User: The target is an HMA domain-containing protein from Olivibacter, possibly just one domain of it: METLKFKTSLDTTSALKVIDPLLKGIEGLKKWTVDFDSIYNLLIVEGVGLCASEIVHCLQFAGFKVVRLYEEG

The starting binder is an antibody Fv: VH: QVQLVESGGGSVQPGRSLRLSCEASGFTLSDYSMHWVRQPPGKGLEWVSSIDAILGTTAYADSVKGRFTISRDNARNSLYLQMNSLRLEDTAFYYCAKTGGPYATVGARFDYWGQGTLVTVSS VL: QSVLTQPPSASGTPGQRVTISCSGSSSNFGDSHFYWYQQLPGTAPKLLIYRNNNRPSGVPDRFSGSRSGTSASLAISGLRSEDEADYYCAAYDFSLNAGTVFGTGTKVTVL

The two are predicted to dock like this:
Amino acid sequence: METLKFKTSLDTTSALKVIDPLLKGIEGLKKWTVDFDSIYNLLIVEGVGLCASEIVHCLQFAGFKVVRLYEEG
Amino acid sequence: QVQLVESGGGSVQPGRSLRLSCEASGFTLSDYSMHWVRQPPGKGLEWVSSIDAILGTTAYADSVKGRFTISRDNARNSLYLQMNSLRLEDTAFYYCAKTGGPYATVGARFDYWGQGTLVTVSS
Amino acid sequence: QSVLTQPPSASGTPGQRVTISCSGSSSNFGDSHFYWYQQLPGTAPKLLIYRNNNRPSGVPDRFSGSRSGTSASLAISGLRSEDEADYYCAAYDFSLNAGTVFGTGTKVTVL
């Protein structure tokens, strides 16, 4: 199980409705949340064998800004 | 039982058009991302075009952009490839392909393939 | 256009282990997953390996996949005459010309 974090332009609940089916279509993705209280509109994704580039590409196609955030590691 | 059957191939002169069809059975075509992949006789595989299940977004290889159009008809459970301004280098077997699950947008996972239909472009 | 490079051929005797490499540029493929396809003579391709190292139902466990960086490898252990085929890797290119890329292909011959 791995966790990926992204800075995004996801700043409304209607944006979450748009991305929900897109993220559900990503193989290995188990759950996701968005923290609107974060200055990043932080998207947190958990899953198995995740490809960050796929998640970025998917959200960009839907018209959202997204950048992967790396933790020290 | 998942089946994909391509049709519409044939011999045409350069500059002409063909429309390929791929009839799906055993699943609802519009629930899945669908793809066209071609293979010149005796050569390797080349991805041609995809249509996304969720957004309906289309993508094309650079070699066919502006000439080929992928589309689908939900009532007929069919995928199409409209090929305009055909060139000699478009000669190939054309396969349609399906992902194995309702995966949304991108990837190289093609779980089911049709038998292919031959397009020959020659003068 | 981006490329996934494979050796053009590989061979072995029955029972041997054969490996096929597949490599691409990190700028195009990054953390993309790798897929493998078998194409028997005169037939459509068949998915052998998905997401680097998973086998679909019905694919024997003598086929295995692995990944290191932007390089992938297919291994065929216990080589059989029916494994004589063309093998293609594939990955999604996430660069400016986004799309699926197939490898250059490897013909496996069983001696």
């Amino acid at each position: 199980m791995e966790t990926l974090k992204f800075k995004t332009s996801l700043d409304t609940t209607s944006a979450l409705k748009v991305i929900d089916p897109l993220l559900k279509g990503i193989e290995g993705l188990k759950k996701w949340t968005v923290d609107f209280d974060s200055i990043y509109n932080l998207l947190i994704v958990e899953g198995v064998g995740l490809c960050a580039s796929e998640i970025v590409h998917c959200l960009q196609f839907a018209g959202f800004k997204v950048v992967r955030l790396y933790e020290e590691g | 039982q998942v089946q994909l059957v391509e049709s519409g191939g044939g011999s045409v002169q350069p500059g002409r058009s063909l429309r390929l069809s791929c009839e799906a059975s055993g699943f609802t075509l519009s629930d899945y991302s669908m793809h066209w992949v071609r293979q010149p006789p005796g050569k390797g595989l080349e991805w041609v075009s995809s249509i996304d299940a969720i957004l309906g977004t289309t993508a094309y290889a650079d070699s066919v952009k502006g000439r080929f159009t992928i589309s689908r008809d939900n009532a007929r459970n069919s995928l199409y490839l409209q090929m305009n301004s055909l060139r000699l280098e478009d000669t190939a077997f054309y396969y349609c392909a399906k992902t194995g699950g309702p995966y949304a947008t991108v990837g190289a996972r093609f779980d089911y393939w049709g038998q292919g239909t031959l397009v020959t472009v020659s003068s | 256009q981006s490329v996934l490079t494979q050796p053009p051929s590989a061979s072995g005797t029955p029972g041997q282990r054969v490996t096929i490499s597949c490599s691409g540029s990190s700028s195009n493929f990054g953390d993309s997953h790798f897929y493998w396809y078998q194409q028997l003579p005169g037939t459509a391709p068949k998915l052998l390996i998905y997401r680097n190292n998973n086998r679909p139902s019905g694919v024997p466990d003598r086929f295995s996949g692995s990944r290191s960086g932007t390089s992938a490898s297919l291994a065929i252990s216990g080589l059989r005459s029916e494994d004589e085929a063309d093998y293609y890797c594939a990955a999604y290119d996430f660069s400016l010309n986004a799309g699926t890329v197939f490898g250059t292909g490897t013909k496996v011959t069983v001696l």

Where does it sit?

Model: The structures and binding outcomes here are computed predictions, not measurements. Residues are numbered sequentially along each chain.

The heavy chain meets a largely nonpolar helical patch made of target Pro21, Leu22, Phe61 and Ala62. The light chain covers the target loop from Val48 to Cys51 and the start of the following helix. Both chains reach target Glu27, Glu54 and His57.

User: What happens with light aspartate 31 to alanine?

Model: Predicted affinity falls sharply. Light Asp31 rests against target Cys51 and hydrogen-bonds to target Ser53 and the backbone of Ala52 and Ser53. The variant has no reliable pose. A carboxylate suits the exposed amides at a helix's start, and alanine probably leaves them unsatisfied.

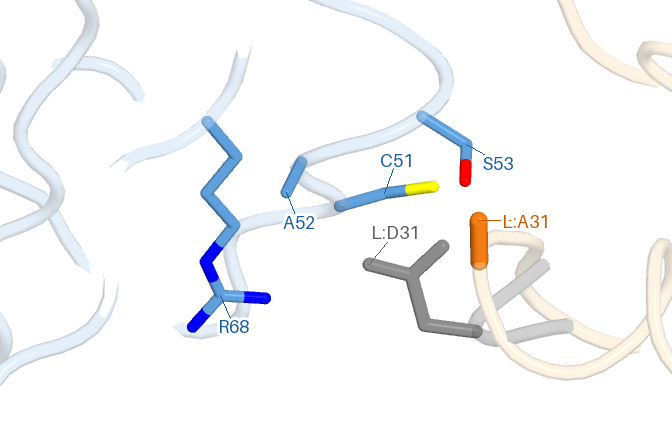
Light aspartate 31 (gray) to alanine (orange), overlaid on the earlier pose, with target Cys51, Ala52 and Ser53 (blue). These views use one predicted model apiece and draw its polar contacts as dashes; only those that persist from model to model count as bonds in the text.

User: And light phenylalanine 94 to methionine?

Model: This variant ranks far lower. The ring lies across target Cys51, Ser53, Glu54 and His57, whereas methionine yields no convincing complex. A flexible chain may be a poor substitute for that flat surface.

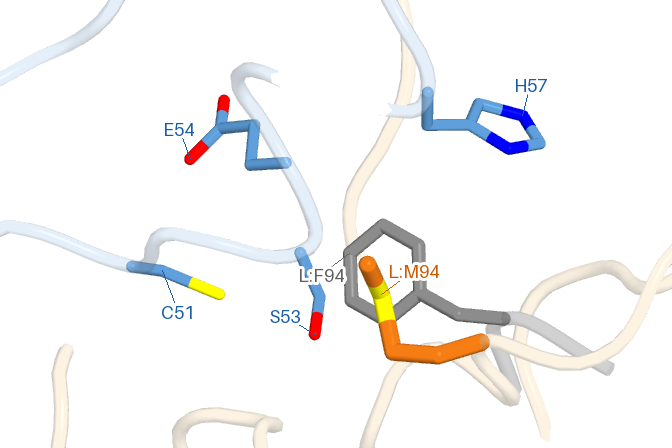
Light phenylalanine 94 to methionine, overlaid on the earlier pose, with target Cys51, Ser53, Glu54 and His57.

User: What about heavy leucine 55 to valine with light arginine 51 to leucine?

Model: Predicted binding is greatly reduced, and the pose becomes uncertain. Heavy Leu55 contacts target Leu22, Phe61 and Ala62. Light Arg51 forms a salt bridge with target Glu27 and hydrogen-bonds to the backbone of target Val48 and Gly49. Leucine can do neither, a plausible cause, though the swaps aren't separated.

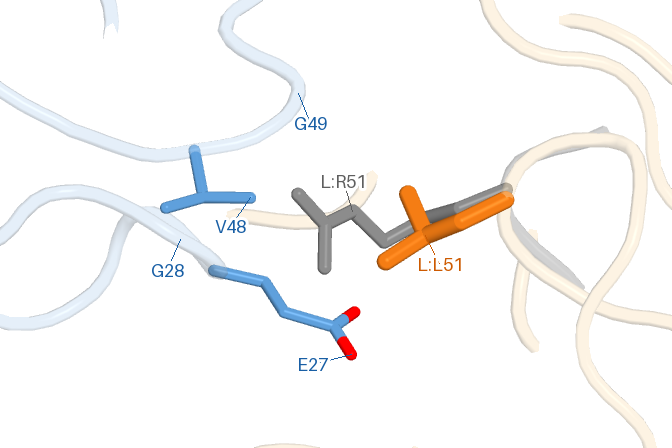
Light arginine 51 to leucine, overlaid on the earlier pose, with target Glu27, Val48 and Gly49.

User: Heavy valine 106 to alanine?

Model: The swap is predicted to be tolerated, but brings no gain and isn't kept. Valine sits against target Glu54 and His57, while alanine only grazes them, suggesting that this packing contributes little.

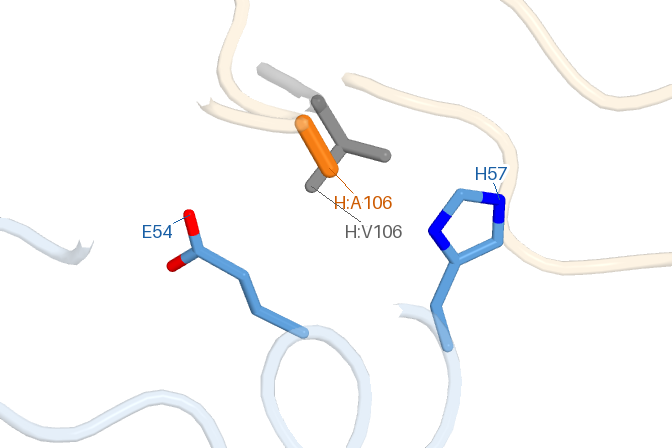
Heavy valine 106 to alanine, with target Glu54 and His57.

User: And heavy valine 106 to asparagine?

Model: That is computed to be strongly unfavorable, with no dependable pose. Since alanine is tolerated, lost packing on target Glu54 and His57 is an unlikely explanation. The cost may come from burying a polar amide without suitable partners.

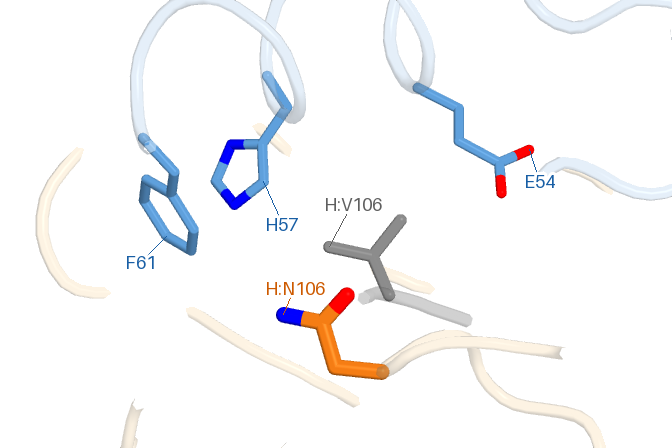
Heavy valine 106 to asparagine, overlaid on the earlier pose, with target Glu54, His57 and Phe61.

User: How does light tyrosine 50 to phenylalanine fare?

Model: Predicted binding is essentially unchanged, so tyrosine stays. This framework residue leans on target Glu27, which phenylalanine only brushes. The hydroxyl appears dispensable.

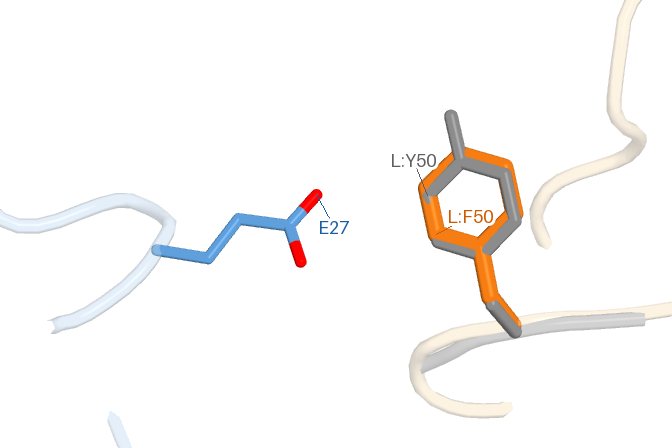
Light tyrosine 50 to phenylalanine, with target Glu27.

User: Heavy tyrosine 103 to phenylalanine, plus light tyrosine 92 to arginine?

Model: The pair ranks lower. Heavy Tyr103 touches target Glu27, and light Tyr92 both packs against and hydrogen-bonds to target His57. The variant can't be placed reliably, so either the lost heavy-chain hydroxyl or the light chain's trade of a ring for a charge could be responsible.

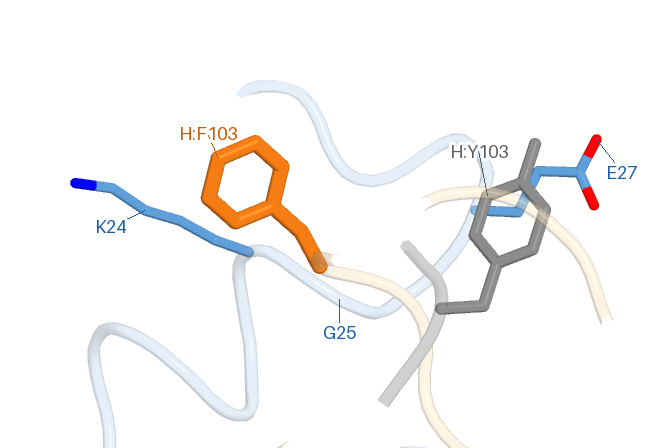
Heavy tyrosine 103 to phenylalanine, overlaid on the earlier pose, with target Lys24, Gly25 and Glu27.

User: What about heavy leucine 55 to valine with heavy threonine 105 to methionine?

Model: Predicted affinity falls, and the new contacts are uncertain. Heavy Leu55 lies on the nonpolar patch, while heavy Thr105 skims target Leu22 and Cys58. Branched valine might fit awkwardly, or methionine might crowd the surface, but neither is tested alone.

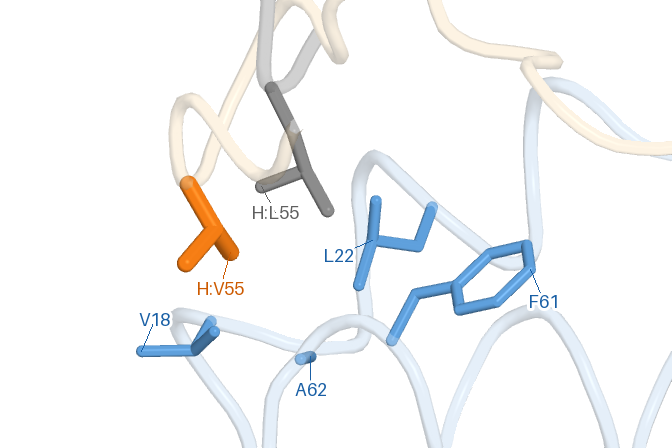
Heavy leucine 55 to valine, with target Leu22, Phe61 and Ala62.

User: And heavy leucine 55 to alanine?

Model: It ranks about level with the starting design, which remains the best design so far. Contact with target Leu22, Phe61 and Ala62 shrinks to a faint touch on Phe61, and light Tyr92 loses its hydrogen bond to target His57. Neither leucine's bulk nor that bond seems essential.

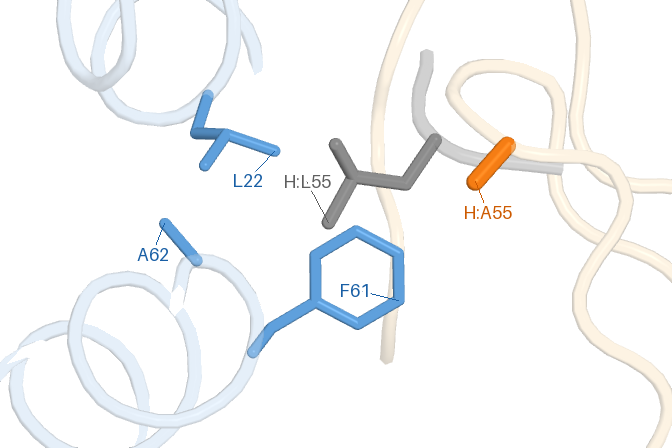
Heavy leucine 55 to alanine, with target Leu22, Phe61 and Ala62.

User: Light phenylalanine 94 to leucine?

Model: This is predicted to be severely damaging. Without the ring over target Cys51, Ser53, Glu54 and His57, no clear pose emerges. Both leucine and methionine fail, so the surface probably needs aromatic shape as well as hydrophobicity.

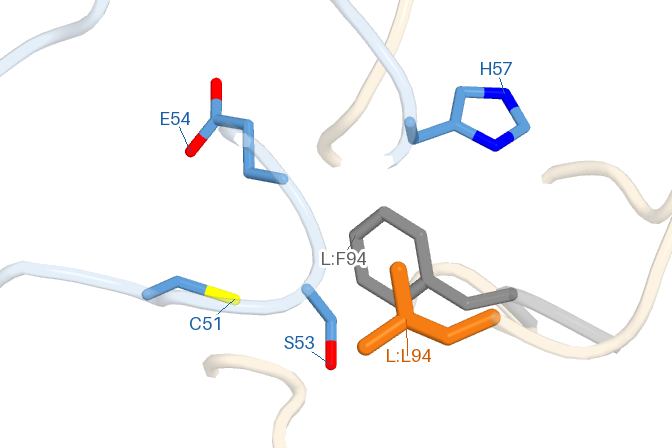
Light phenylalanine 94 to leucine, overlaid on the earlier pose, with target Cys51, Ser53, Glu54 and His57.

User: What does heavy tyrosine 103 to aspartate do?

Model: Predicted binding is reduced. Tyrosine lies against target Glu27, and with aspartate the binder's placement is doubtful. Losing the ring may matter, perhaps compounded by putting a negative charge near that glutamate.

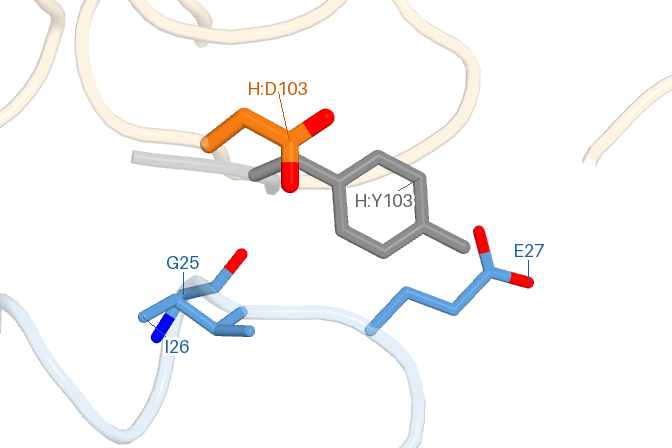
Heavy tyrosine 103 to aspartate, with target Gly25, Ile26 and Glu27.

User: Heavy glycine 101 to tyrosine?

Model: Predicted affinity rises, making this the best design so far. The glycine, in CDR-H3, has no lasting target contact, whereas tyrosine settles against target Gly25, Ile26 and Glu27. The ring likely helps by covering the stretch where the target's helix gives way to a loop.

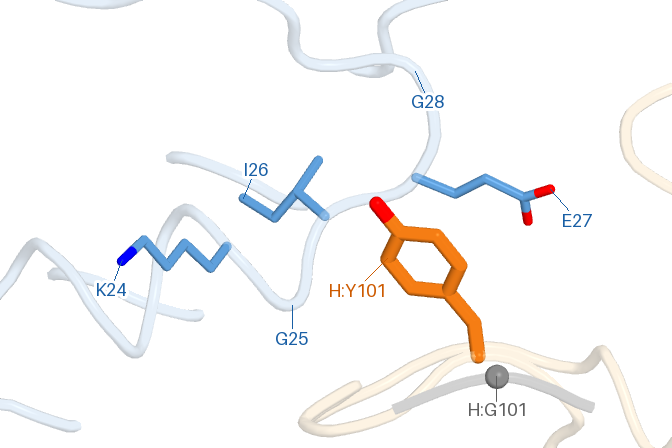
Heavy glycine 101 to tyrosine, with target Gly25, Ile26 and Glu27.

User: On that design, what about light aspartate 31 to threonine with light serine 32 to lysine?

Model: The variant ranks far lower and lacks a trustworthy pose. Light Asp31 hydrogen-bonds to target Ala52 and Ser53, while light Ser32 hardly reaches target Cys51. Losing the carboxylate would fit the earlier alanine result, although the lysine may also contribute.

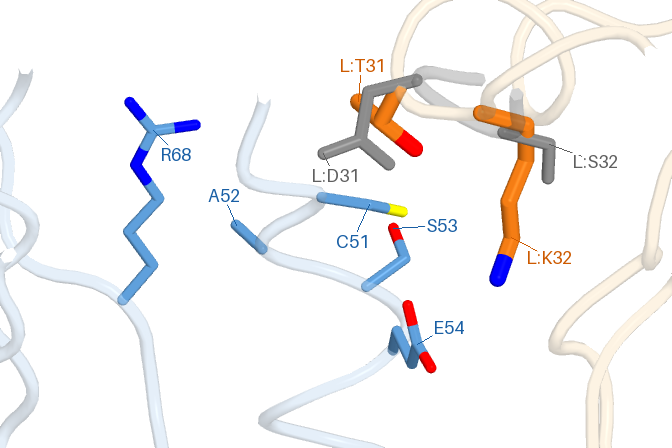
Light aspartate 31 to threonine and serine 32 to lysine, overlaid on the earlier pose, with target Cys51, Ala52 and Ser53.

User: And heavy tyrosine 103 to serine?

Model: Predicted affinity falls steeply. In this design heavy Tyr103 only brushes target Pro21 and Gly25. Serine packs against target Gly25, while light Asp31 loses its packing on target Cys51. These small shifts don't explain so large a drop, but tyrosine may help shape its own loop.

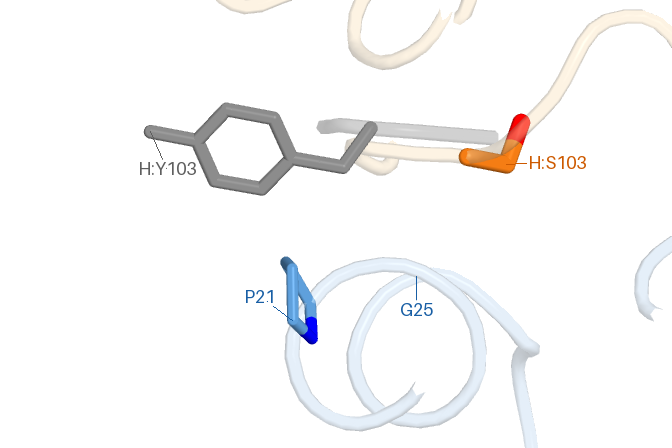
Heavy tyrosine 103 to serine, with target Pro21 and Gly25.

User: How about heavy alanine 108 to methionine?

Model: The swap is computed to be favorable and is carried forward with heavy Tyr101. Neither alanine nor methionine touches the target consistently, so the contacts offer no explanation. Better packing within the antibody is one possibility.

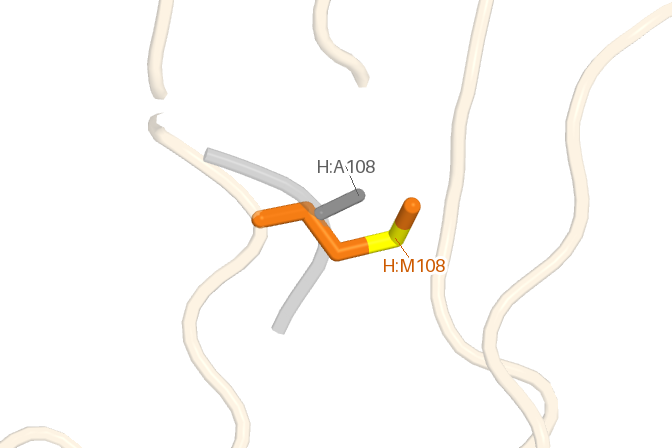
Heavy alanine 108 to methionine, with no target residue close enough to draw.

User: Heavy leucine 55 to alanine together with heavy tyrosine 103 to arginine?

Model: Together they are predicted to be highly damaging, leaving no credible pose. Beforehand, heavy Leu55 rests on target Leu22 and Phe61, and heavy Tyr103 grazes target Gly25. Suspicion falls on the arginine because the alanine alone is tolerated, though that result comes from an earlier design.

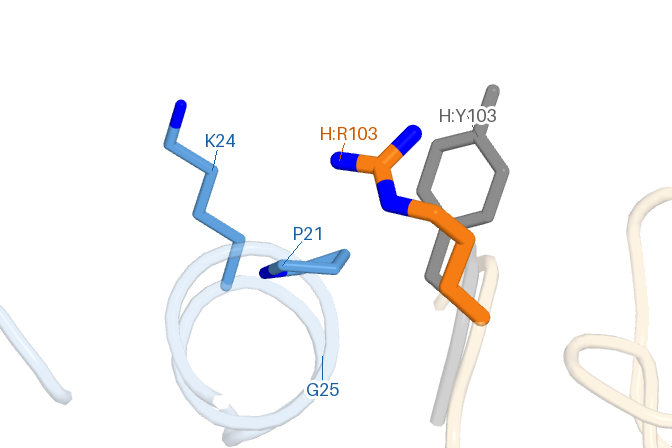
Heavy tyrosine 103 to arginine, with target Pro21, Lys24 and Gly25.

User: What happens with light tyrosine 92 to tryptophan?

Model: Predicted binding is much reduced. Tyrosine sits against target His57, but tryptophan scarcely touches it despite being larger. The fused rings may not fit in an orientation that preserves the contact.

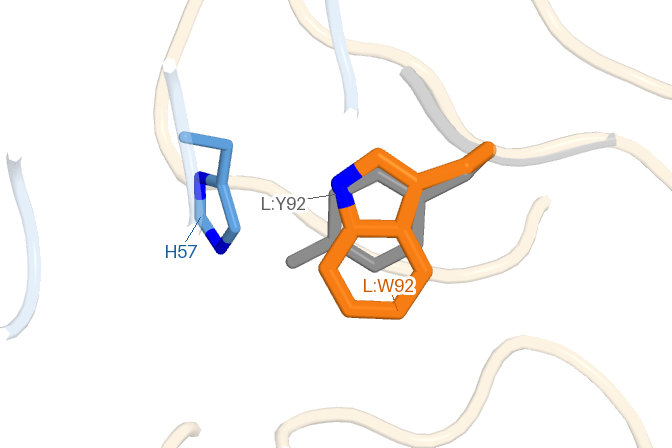
Light tyrosine 92 to tryptophan, with target His57.

User: And heavy aspartate 52 to serine with light threonine 100 to asparagine?

Model: This variant ranks higher, and both swaps are kept. Neither position holds a target contact before or after. Elsewhere, heavy Leu55 regains target Ala62, and heavy Tyr101 loses target Ile26. The benefit is presumably indirect and can't be assigned to either swap.

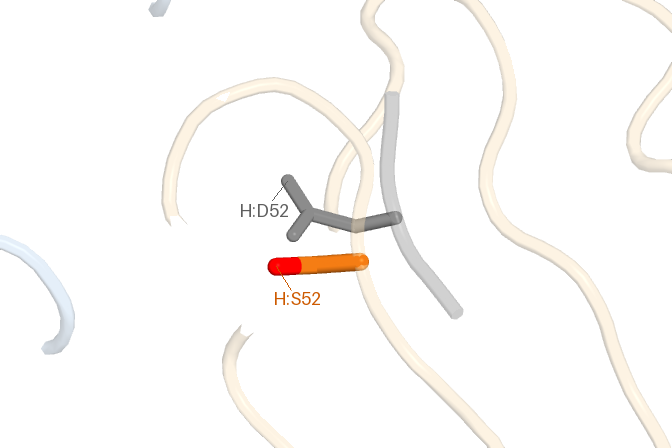
Heavy aspartate 52 to serine, with no target residue near enough to show.

User: Which design is best overall?

Model: It combines heavy aspartate 52 to serine, heavy glycine 101 to tyrosine, heavy alanine 108 to methionine and light threonine 100 to asparagine. It ranks far higher than the start, with moderate confidence in its predicted interface.

Its sequence is: VH: QVQLVESGGGSVQPGRSLRLSCEASGFTLSDYSMHWVRQPPGKGLEWVSSISAILGTTAYADSVKGRFTISRDNARNSLYLQMNSLRLEDTAFYYCAKTGYPYATVGMRFDYWGQGTLVTVSS VL: QSVLTQPPSASGTPGQRVTISCSGSSSNFGDSHFYWYQQLPGTAPKLLIYRNNNRPSGVPDRFSGSRSGTSASLAISGLRSEDEADYYCAAYDFSLNAGNVFGTGTKVTVL

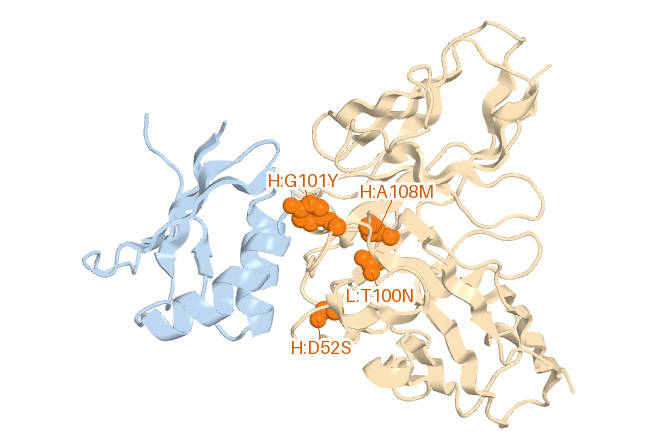
The final complex, with the target pale blue, the binder pale orange and side chains that differ from the start as orange spheres.

User: What does this target want from a binder?

Model: On the light chain, the predictions favor aspartate at 31 to cap the target helix at Ala52 and Ser53, phenylalanine at 94 to lie along that helix, and tyrosine at 92 beside target His57. Light His33 and Arg51 hydrogen-bond to the target's backbone, and heavy Arg109 pairs with target Glu27, though no variant isolates their contributions.

On the heavy chain, they favor tyrosine at 101 over target Gly25 and Glu27, and keeping Tyr103 despite its sparse contacts. Heavy Met108 is predicted to be advantageous without steady target contact, as is heavy Ser52 combined with light Asn100. Heavy 55 and 106 each tolerate alanine, and light 50 phenylalanine, at least in the starting design.

The predictions argue against removing the carboxylate at light 31, putting methionine or leucine at light 94, enlarging light 92 to tryptophan, placing asparagine at heavy 106, or trading heavy Tyr103 for a small polar or acidic residue.